User: The target is a lipid/polyisoprenoid-binding YceI-like domain-containing protein from Cytophagales.

Target sequence: MKLKYLFLFVVIALWGCDEGQKSEPIRTGIYFDLVELLDQQAELLAKEKPSFTKMLTVNGETETISIELDSASQWKAQLALFYQADINKLGLETAYVTEEFPLGENQKKIIDEAKGQKATVRLIEYNYLNEQLTNIRILSRENNTVYEFDKELNLNFSFDAGMNRISSFSIIGNQDMLLKSDLSYSLKAVIGN

Starting nanobody, numbered sequentially: EVQLVESGGGLVQPGGSLRLSCAASGFTISGGSDIGWVRRAPGKGEELVARYSGFRRTTYYADSVKGRFTISADISKNTAYLQMNSLRVEDTAVYYCARFLGTDPDDISYSIWGQGTLVTVSS

Structure prediction before any mutation:
């Protein structure tokens, strides 16, 4: 039995993972800090360990799966597309105009909208009720000479017991490719009960 | 600063044509906000005439103008157009270019308007 070598490989793998240096990309602080919000939510979700159900629909066909997540790292992985929408990046310092719209009845909308055509994130919308964030809506477009891929992301929050937490999110994607049929999909995720 | 500047209004006979222009600045027509046209006729409320979603590349038209009016955009000039054909007396209104922030194509609740251009259809 070669358990001695298996144990040694496991120990080395653990030390190798711990030696991985994680350098954070340089971020500006000009716009709303979506990354900080997502980090705080991932820690909260890791602590609360809520139910997590995803429903993926492609061309009218739906698959549903329930997943158990234990760590903040696992929750961050589920939110990866929202992390990718961070606009606090070098080169984007003046790429967006920010506007605030008070809407009455203690509602407010804040919008970051791209000024030019190059930025992938076209618009981020922050919706508030009673000073509490209820929704973030993100529109992104990625294109080249062959493809155009459009995404609409929604991140929804509930407020309970003095805490604001992610209650659901959705992704709607449309892909237009040269000389082929278009692809449409939607992902809906429900968190907690 | 978002600005919308309309032009192209005037007096025209029934059955005639006009083309309205809206020069936009402070956002891009190919971005996340929609652009389009709202009109206000004398003694009447606001009516959404046409709306273009640069993100979805889709259009909406009021039933009253379908088949007669065409919205379009020139992305390189950041300008939207409303081609109005087969004009009728009931099309007489002030036409406002508008930036729409809501998601529903027929909803004008969250919109920012220009100063407007008068269209008069009269024989």
């Amino acid at each position: 039995m070669k358990l001695k070598y298996l144990f040694l490989f496991v120990v080395i793998a653990l030390w190798g993972c711990d030696e991985g240096q994680k350098s954070e990309p340089i971020r500006t602080g000009i716009y709303f800090d979506l990354v900080e919000l997502l980090d705080q939510q991932a820690e909260l979700l890791a602590k609360e360990k809520p139910s997590f159900t995803k429903m993926l629909t492609v061309n009218g066909e739906t698959e549903t799966i329930s997943i158990e997540l234990d760590s903040a790292s696992q929750w961050k992985a589920q939110l990866a597309l929202f992390y990718q929408a961070d606009i606090n990046k070098l080169g984007l310092e003046t790429a967006y105009v920010t506007e605030e719209f008070p809407l009455g009845e203690n509602q407010k909308k804040i919008i970051d909208e791209a000024k030019g055509q190059k930025a992938t994130v076209r618009l981020i919308e922050y919706n508030y009720l009673n000073e509490q964030l209820t929704n973030i809506r993100i529109l992104s477009r990625e294109n080249n000479t062959v493809y155009e891929f459009d995404k609409e992301l929604n991140l929804n929050f509930s407020f309970d017991a003095g805490m604001n937490r992610i209650s659901s999110f959705s992704i709607i994607g449309n892909q237009d490719m040269l000389l082929k049929s278009d692809l449409s999909y939607s992902l809906k995720a429900v968190i907690g009960n | 600063e978002v600005q919308l500047v309309e032009s192209g209004g005037g007096l025209v006979q029934p059955g005639g044509s006009l083309r309205l222009s809206c020069a936009a600045s402070g956002f891009t027509i190919s971005g996340g906000s929609d652009i389009g046209w709202v009109r206000r006729a004398p003694g009447k409320g606001e009516e959404l005439v046409a709306r273009y979603s640069g993100f979805r590349r889709t259009t909406y038209y009021a039933d009253s103008v379908k088949g007669r009016f065409t919205i379009s955009a020139d992305i390189s000039k950041n300008t939207a157009y409303l081609q109005m054909n087969s004009l009728r007396v009931e099309d007489t209104a002030v036409y406002y270019c508008a930036r729409f922030l809501g998601t529903d194509p027929d909803d004008i609740s969250y919109s920012i308007w220009g100063q407007g251009t008068l269209v008069t259809v009269s024989s």

Model: All structures and outcomes discussed here are computed predictions, not laboratory measurements.

User: What does S30G/G31S do in the binder's CDR1?

Model: S30 only grazes target Q117, R122 and R141, while G31 brushes E113 and R122. The pair ranks better and becomes the parent sequence. The G30 backbone hydrogen-bonds to target R141, and S31 hydrogen-bonds to R122 and rests against both arginines. Moving the serine along probably fits the loop to these polar side chains, though neither substitution is tested alone.

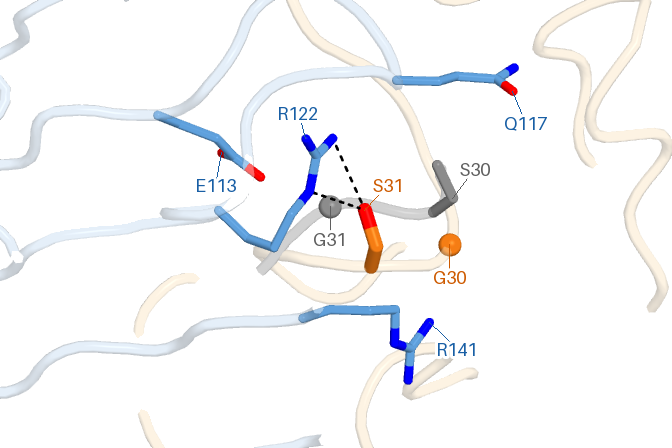
S30G/G31S near target E113, Q117, R122 and R141, with old side chains gray, new ones orange and target residues blue. In every panel, a dashed line is a polar contact in that particular model; the text follows the consensus of the predictions, so the two can differ.

User: What about T28S/S33T in the same loop?

Model: T28 hydrogen-bonds to the target backbone at K115 and G116 and touches Q117; S33 hydrogen-bonds to target E113. This variant is predicted to bind more tightly and is carried forward. S28 makes a backbone-to-backbone bond with target A114, touches G116 and bonds to Q117, which binder I29 and I75 now also reach. T33 keeps the bonds to target E113 and adds packing against E113 and L123. Its extra methyl and the reseated loop may both help.

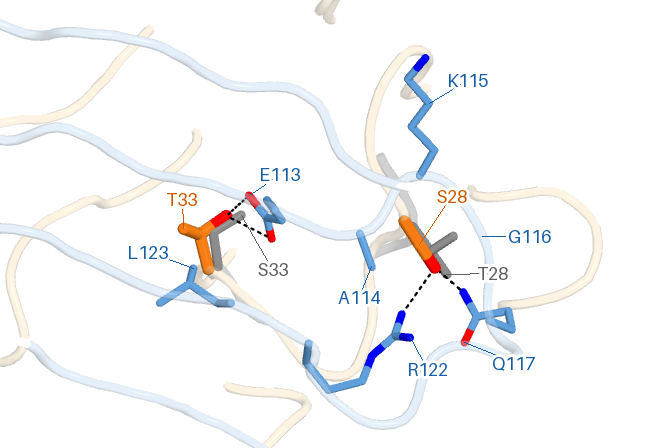
T28S/S33T with target E113 through Q117, R122 and L123.

User: How does L101R/T103E fare in CDR3?

Model: L101 lies against target F101, K109 and I111, and T103 against target R137. The design ranks far worse. Binder R101 and E103 form salt bridges with target E99 and R137 respectively, but E103 also approaches the like-charged target E125, and CDR1 loses some contacts. That repulsion, or placing a charge on a hydrophobic patch, may outweigh the bridges.

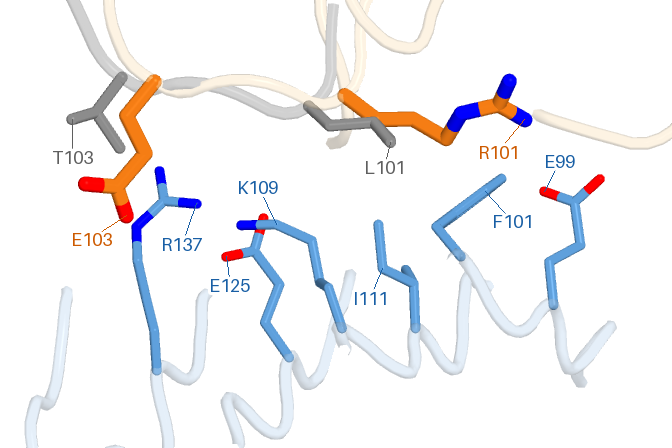
L101R/T103E among target E99, F101, I111, E125 and R137.

User: And G30P/L101R?

Model: G30 bonds through its backbone to target R141, and L101 covers the patch around target F101. Predicted binding is much weaker, and no reliable pose emerges. Proline may distort CDR1, but L101R also features in the previous round, so either could be responsible.

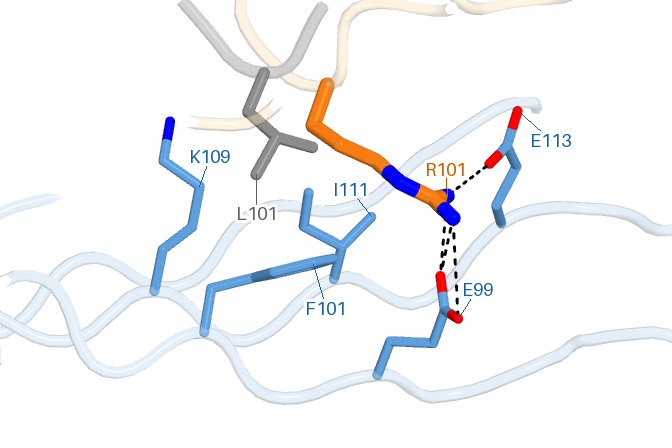
L101R beside target E99, F101, K109, I111 and E113.

User: What happens with S28N/R99N?

Model: S28 holds target A114, G116 and Q117, while binder R99 in CDR3 forms salt bridges with target E99 and E113. This ranks far below the parent sequence, and the binder cannot be placed with confidence. Neutral asparagine cannot replace those bridges, a plausible cost, although S28N may contribute.

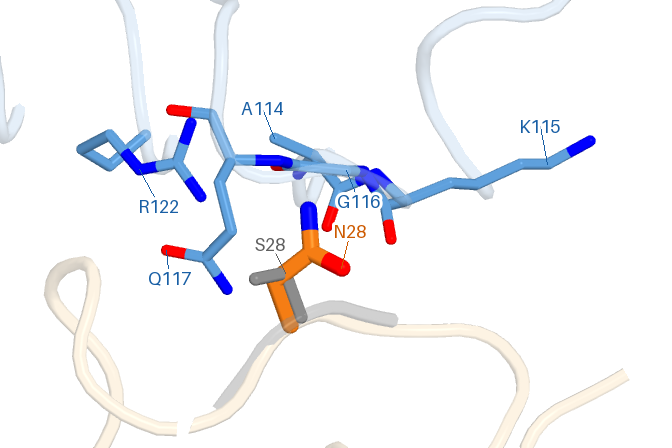
S28N overlaid on the parent's pose, near target A114 through Q117 and R122.

User: What does G26I/G30L do in CDR1?

Model: G26 skims target V97 and K115, and G30 bonds to target R141. The variant is predicted to bind much more weakly. I26 makes little contact, and L30 leans on target Q117, giving up the R141 bond. Binder V2 and F27 lose packing, though contacts appear elsewhere. The added bulk probably shifts CDR1.

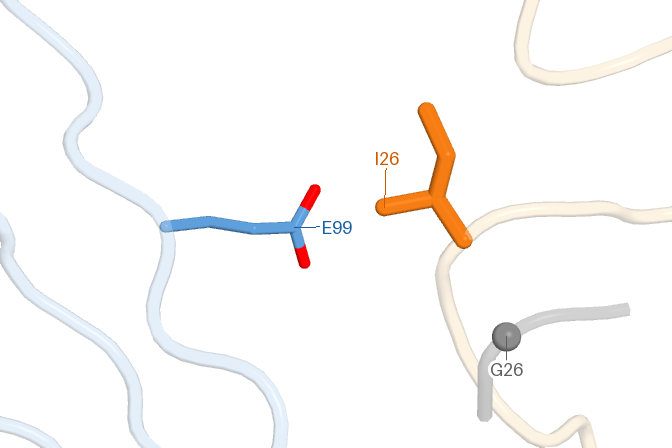
G26I beside target E99.

User: How about F27E/S28D?

Model: F27 rests on target E113, and S28 meets target A114, G116 and Q117. The result is a far worse ranking. D28 still hydrogen-bonds to that target loop, but E27 sits near target E99 and E113, and binder V2 and I29 lose contacts. Repulsion from this acidic pair is a likely cause.

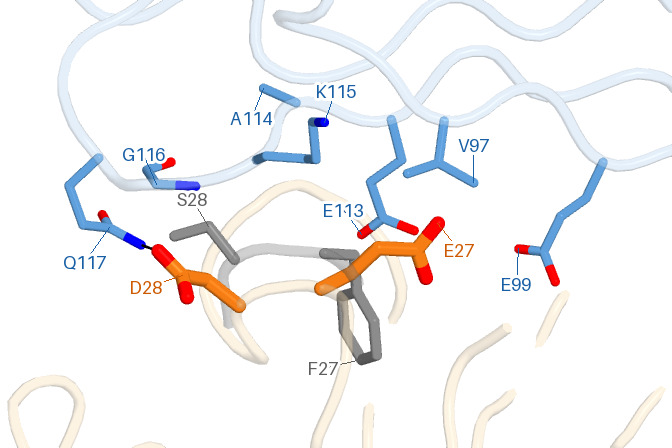
F27E/S28D with target V97, E99 and E113 through Q117.

User: What comes of F55D/Y110I?

Model: F55 in CDR2 spans target L139, S140, R141, D150 and K151, and its backbone bonds to R141. Y110 in CDR3 touches target L103. Modelled binding is far weaker, with no dependable pose. Aspartate presumably cannot cover these strands as a phenyl ring does, and target D150 might repel it; the share of Y110I is unresolved.

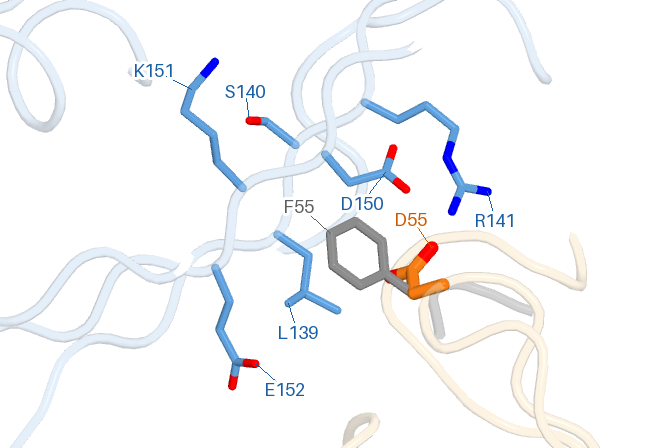
F55D overlaid on the parent's pose, near target L139 through R141 and D150 through E152.

User: And S31D/G32L?

Model: S31 engages target R122 and R141, while G32 lightly brushes target E113, R122, L123 and L139. This pair ranks much worse, and the binder adopts a different pose. D31 lands on target L81 near the like-charged E142, and L32 on target I171, Y185 and L187. Perhaps leucine does not fit the original site, though contacts in another pose cannot establish that.

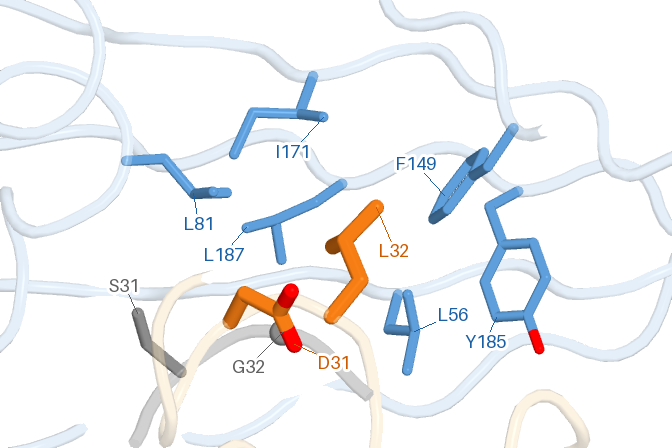
S31D/G32L near target L81, I171, Y185 and L187, with the parent overlaid on the variant's pose.

User: How does F27L/F55G turn out?

Model: F27 lies on target E113, and F55 across the target strands bearing L139 and D150. The design ranks far worse and has no trustworthy pose. Glycine leaves no side chain to cover those strands. Together with the F55D round, this suggests that the ring at 55 matters, although F27L may also hurt.

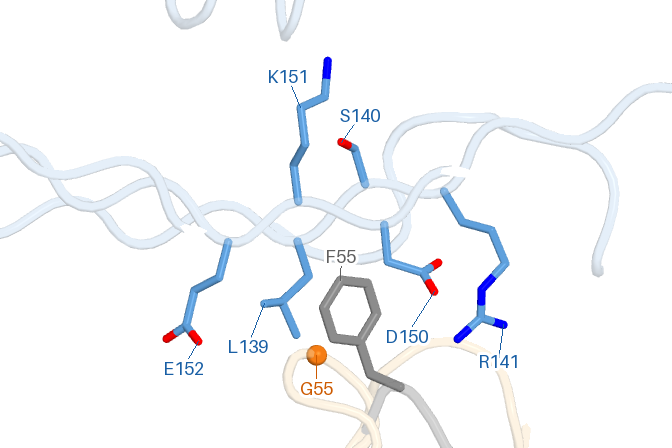
F55G near target L139 through R141 and D150 through E152.

User: What does S28N/S31E give?

Model: S28 bonds to target A114 and Q117, and S31 to target R122. Binding is expected to be much weaker. E31 gains a salt bridge with target R122, but N28 now bonds along target E113 through K115, and binder V2 and F27 lose their packing. The bridge apparently cannot make up for a displaced loop.

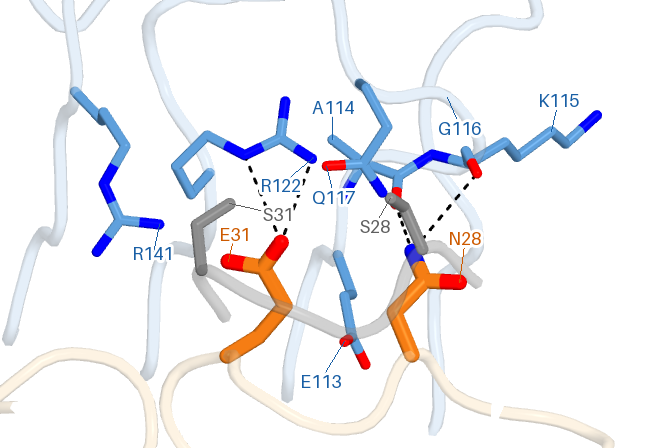
S28N/S31E with target E113 through Q117, R122 and R141.

User: What about S28A/S109E?

Model: S28 contacts target A114 and G116 and hydrogen-bonds to Q117, while S109 in CDR3 has no lasting contact with the target. This variant ranks better and becomes the parent sequence. A28 keeps the backbone bond to target A114 and the packing on G116, so the serine's bond to Q117 seems dispensable. E109 finds no regular partner either, and the contacts do not explain the gain.

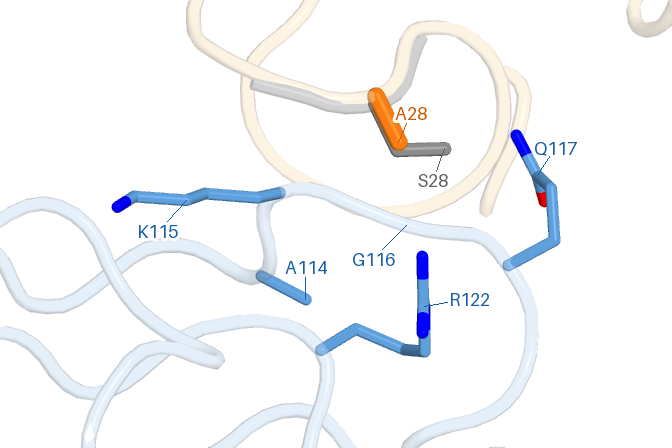
S28A beside target A114 through Q117 and R122.

User: And R99D/I112A in CDR3?

Model: Binder R99 pairs with target E99 and E113, and I112 rests on target F101. The variant is predicted to bind far more weakly, and its placement is uncertain. Aspartate would face two glutamates, likely turning attraction into repulsion. That fits the R99N round, though the smaller alanine may also cost hydrophobic packing.

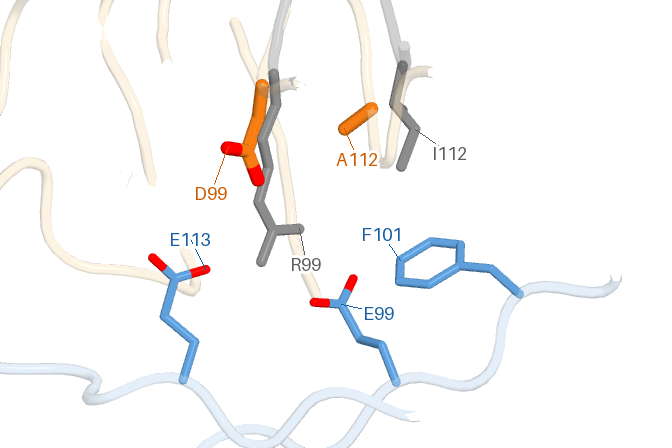
R99D/I112A overlaid on the parent's pose, near target E99, F101 and E113.

User: What happens with R57Y/I112V?

Model: R57 in CDR2 forms salt bridges with target E148 and D150 while lying near the like-charged R141, and I112 touches target F101. This ranks far worse, with no clear pose. Losing the bridges probably outweighs any relief from target R141, but shortening I112 could contribute too.

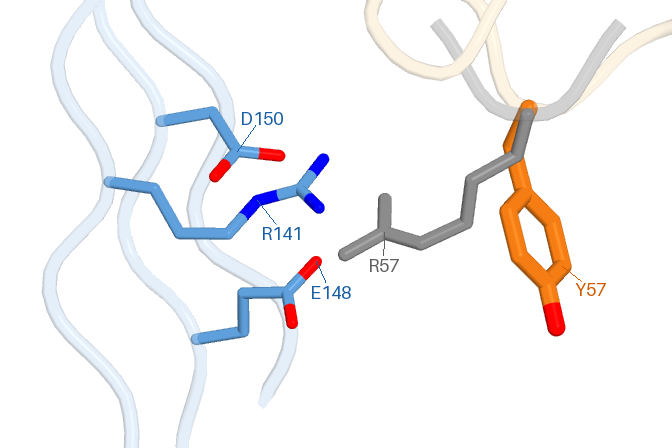
R57Y overlaid on the parent's pose, near target R141, E148 and D150.

User: How does D107S/Y110G fare?

Model: D107 in CDR3 makes no consistent target contact, and Y110 leans on target L103. The ranking is essentially unchanged, and the parent sequence stays. Neither S107 nor G110 keeps a hold on the target. The tyrosine's packing therefore seems to add little, which points to F55D as the likelier cause in the F55D/Y110I round.

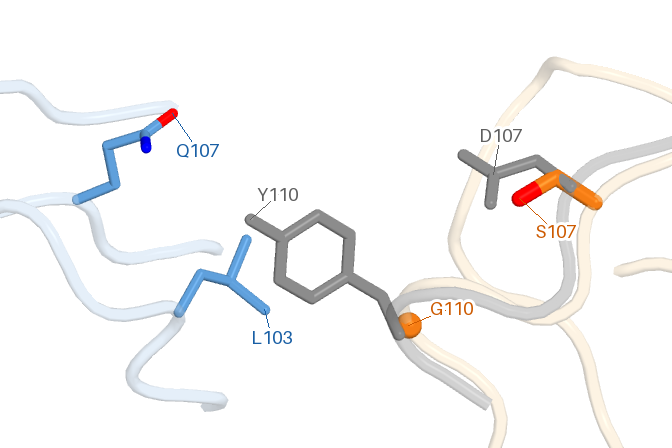
D107S/Y110G near target L103 and Q107.

User: What about G30S/S31P?

Model: The G30 backbone bonds to target R141, and S31 bonds to target R122 and touches both arginines. Predicted binding is much weaker, and no pose can be relied on. Proline removes the hydroxyl and restricts the backbone, while serine is less flexible than glycine. Either might spoil the loop's fit to the arginines.

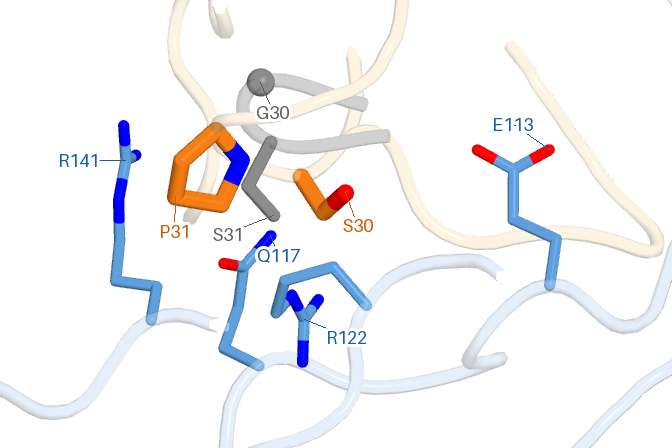
G30S/S31P overlaid on the parent's pose, near target E113, Q117, R122 and R141.

User: Which design ranks best overall?

Model: The one carrying T28A/S30G/G31S/S33T/S109E relative to the start. It ranks far better than the starting nanobody, and its interface is predicted with confidence.

Final sequence: EVQLVESGGGLVQPGGSLRLSCAASGFAIGSGTDIGWVRRAPGKGEELVARYSGFRRTTYYADSVKGRFTISADISKNTAYLQMNSLRVEDTAVYYCARFLGTDPDDIEYSIWGQGTLVTVSS

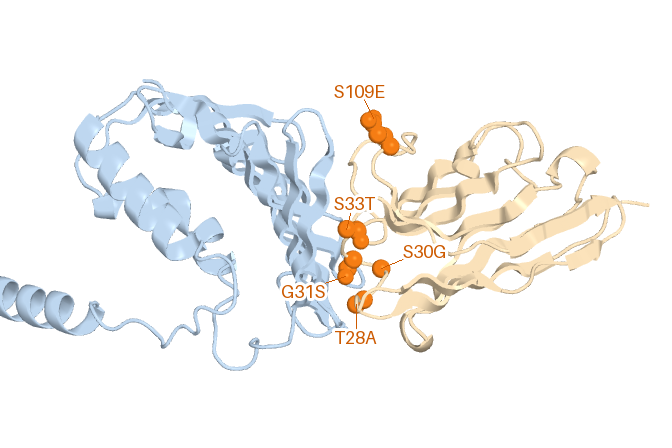
The final complex, with the target pale blue, the binder pale orange and side chains that differ from the start as orange spheres.

User: What does this target want from a binder?

Model: The predictions favor a compact CDR1 that bonds largely through its backbone: a small residue at 28 against target A114 and G116, glycine at 30 by target R141, serine at 31 by target R122, and threonine at 33 on target E113 and L123.

Around that loop, they favor arginine at 99 facing target E99 and E113, and at 57 facing target E148 and D150, with binder R56 bridging to target E152. Hydrophobic cover comes from phenylalanine at 27 and 55, on target E113 and around target L139 respectively, and from binder L101 and I112 on target F101. Binder positions 107 and 110 appear tolerant.

They disfavor bulk or proline at 30 through 32, acidic residues at 27, 31, 55 or 99, and arginine at 101, even where a new salt bridge forms. Every round changes two residues together, so each single-position preference remains an inference.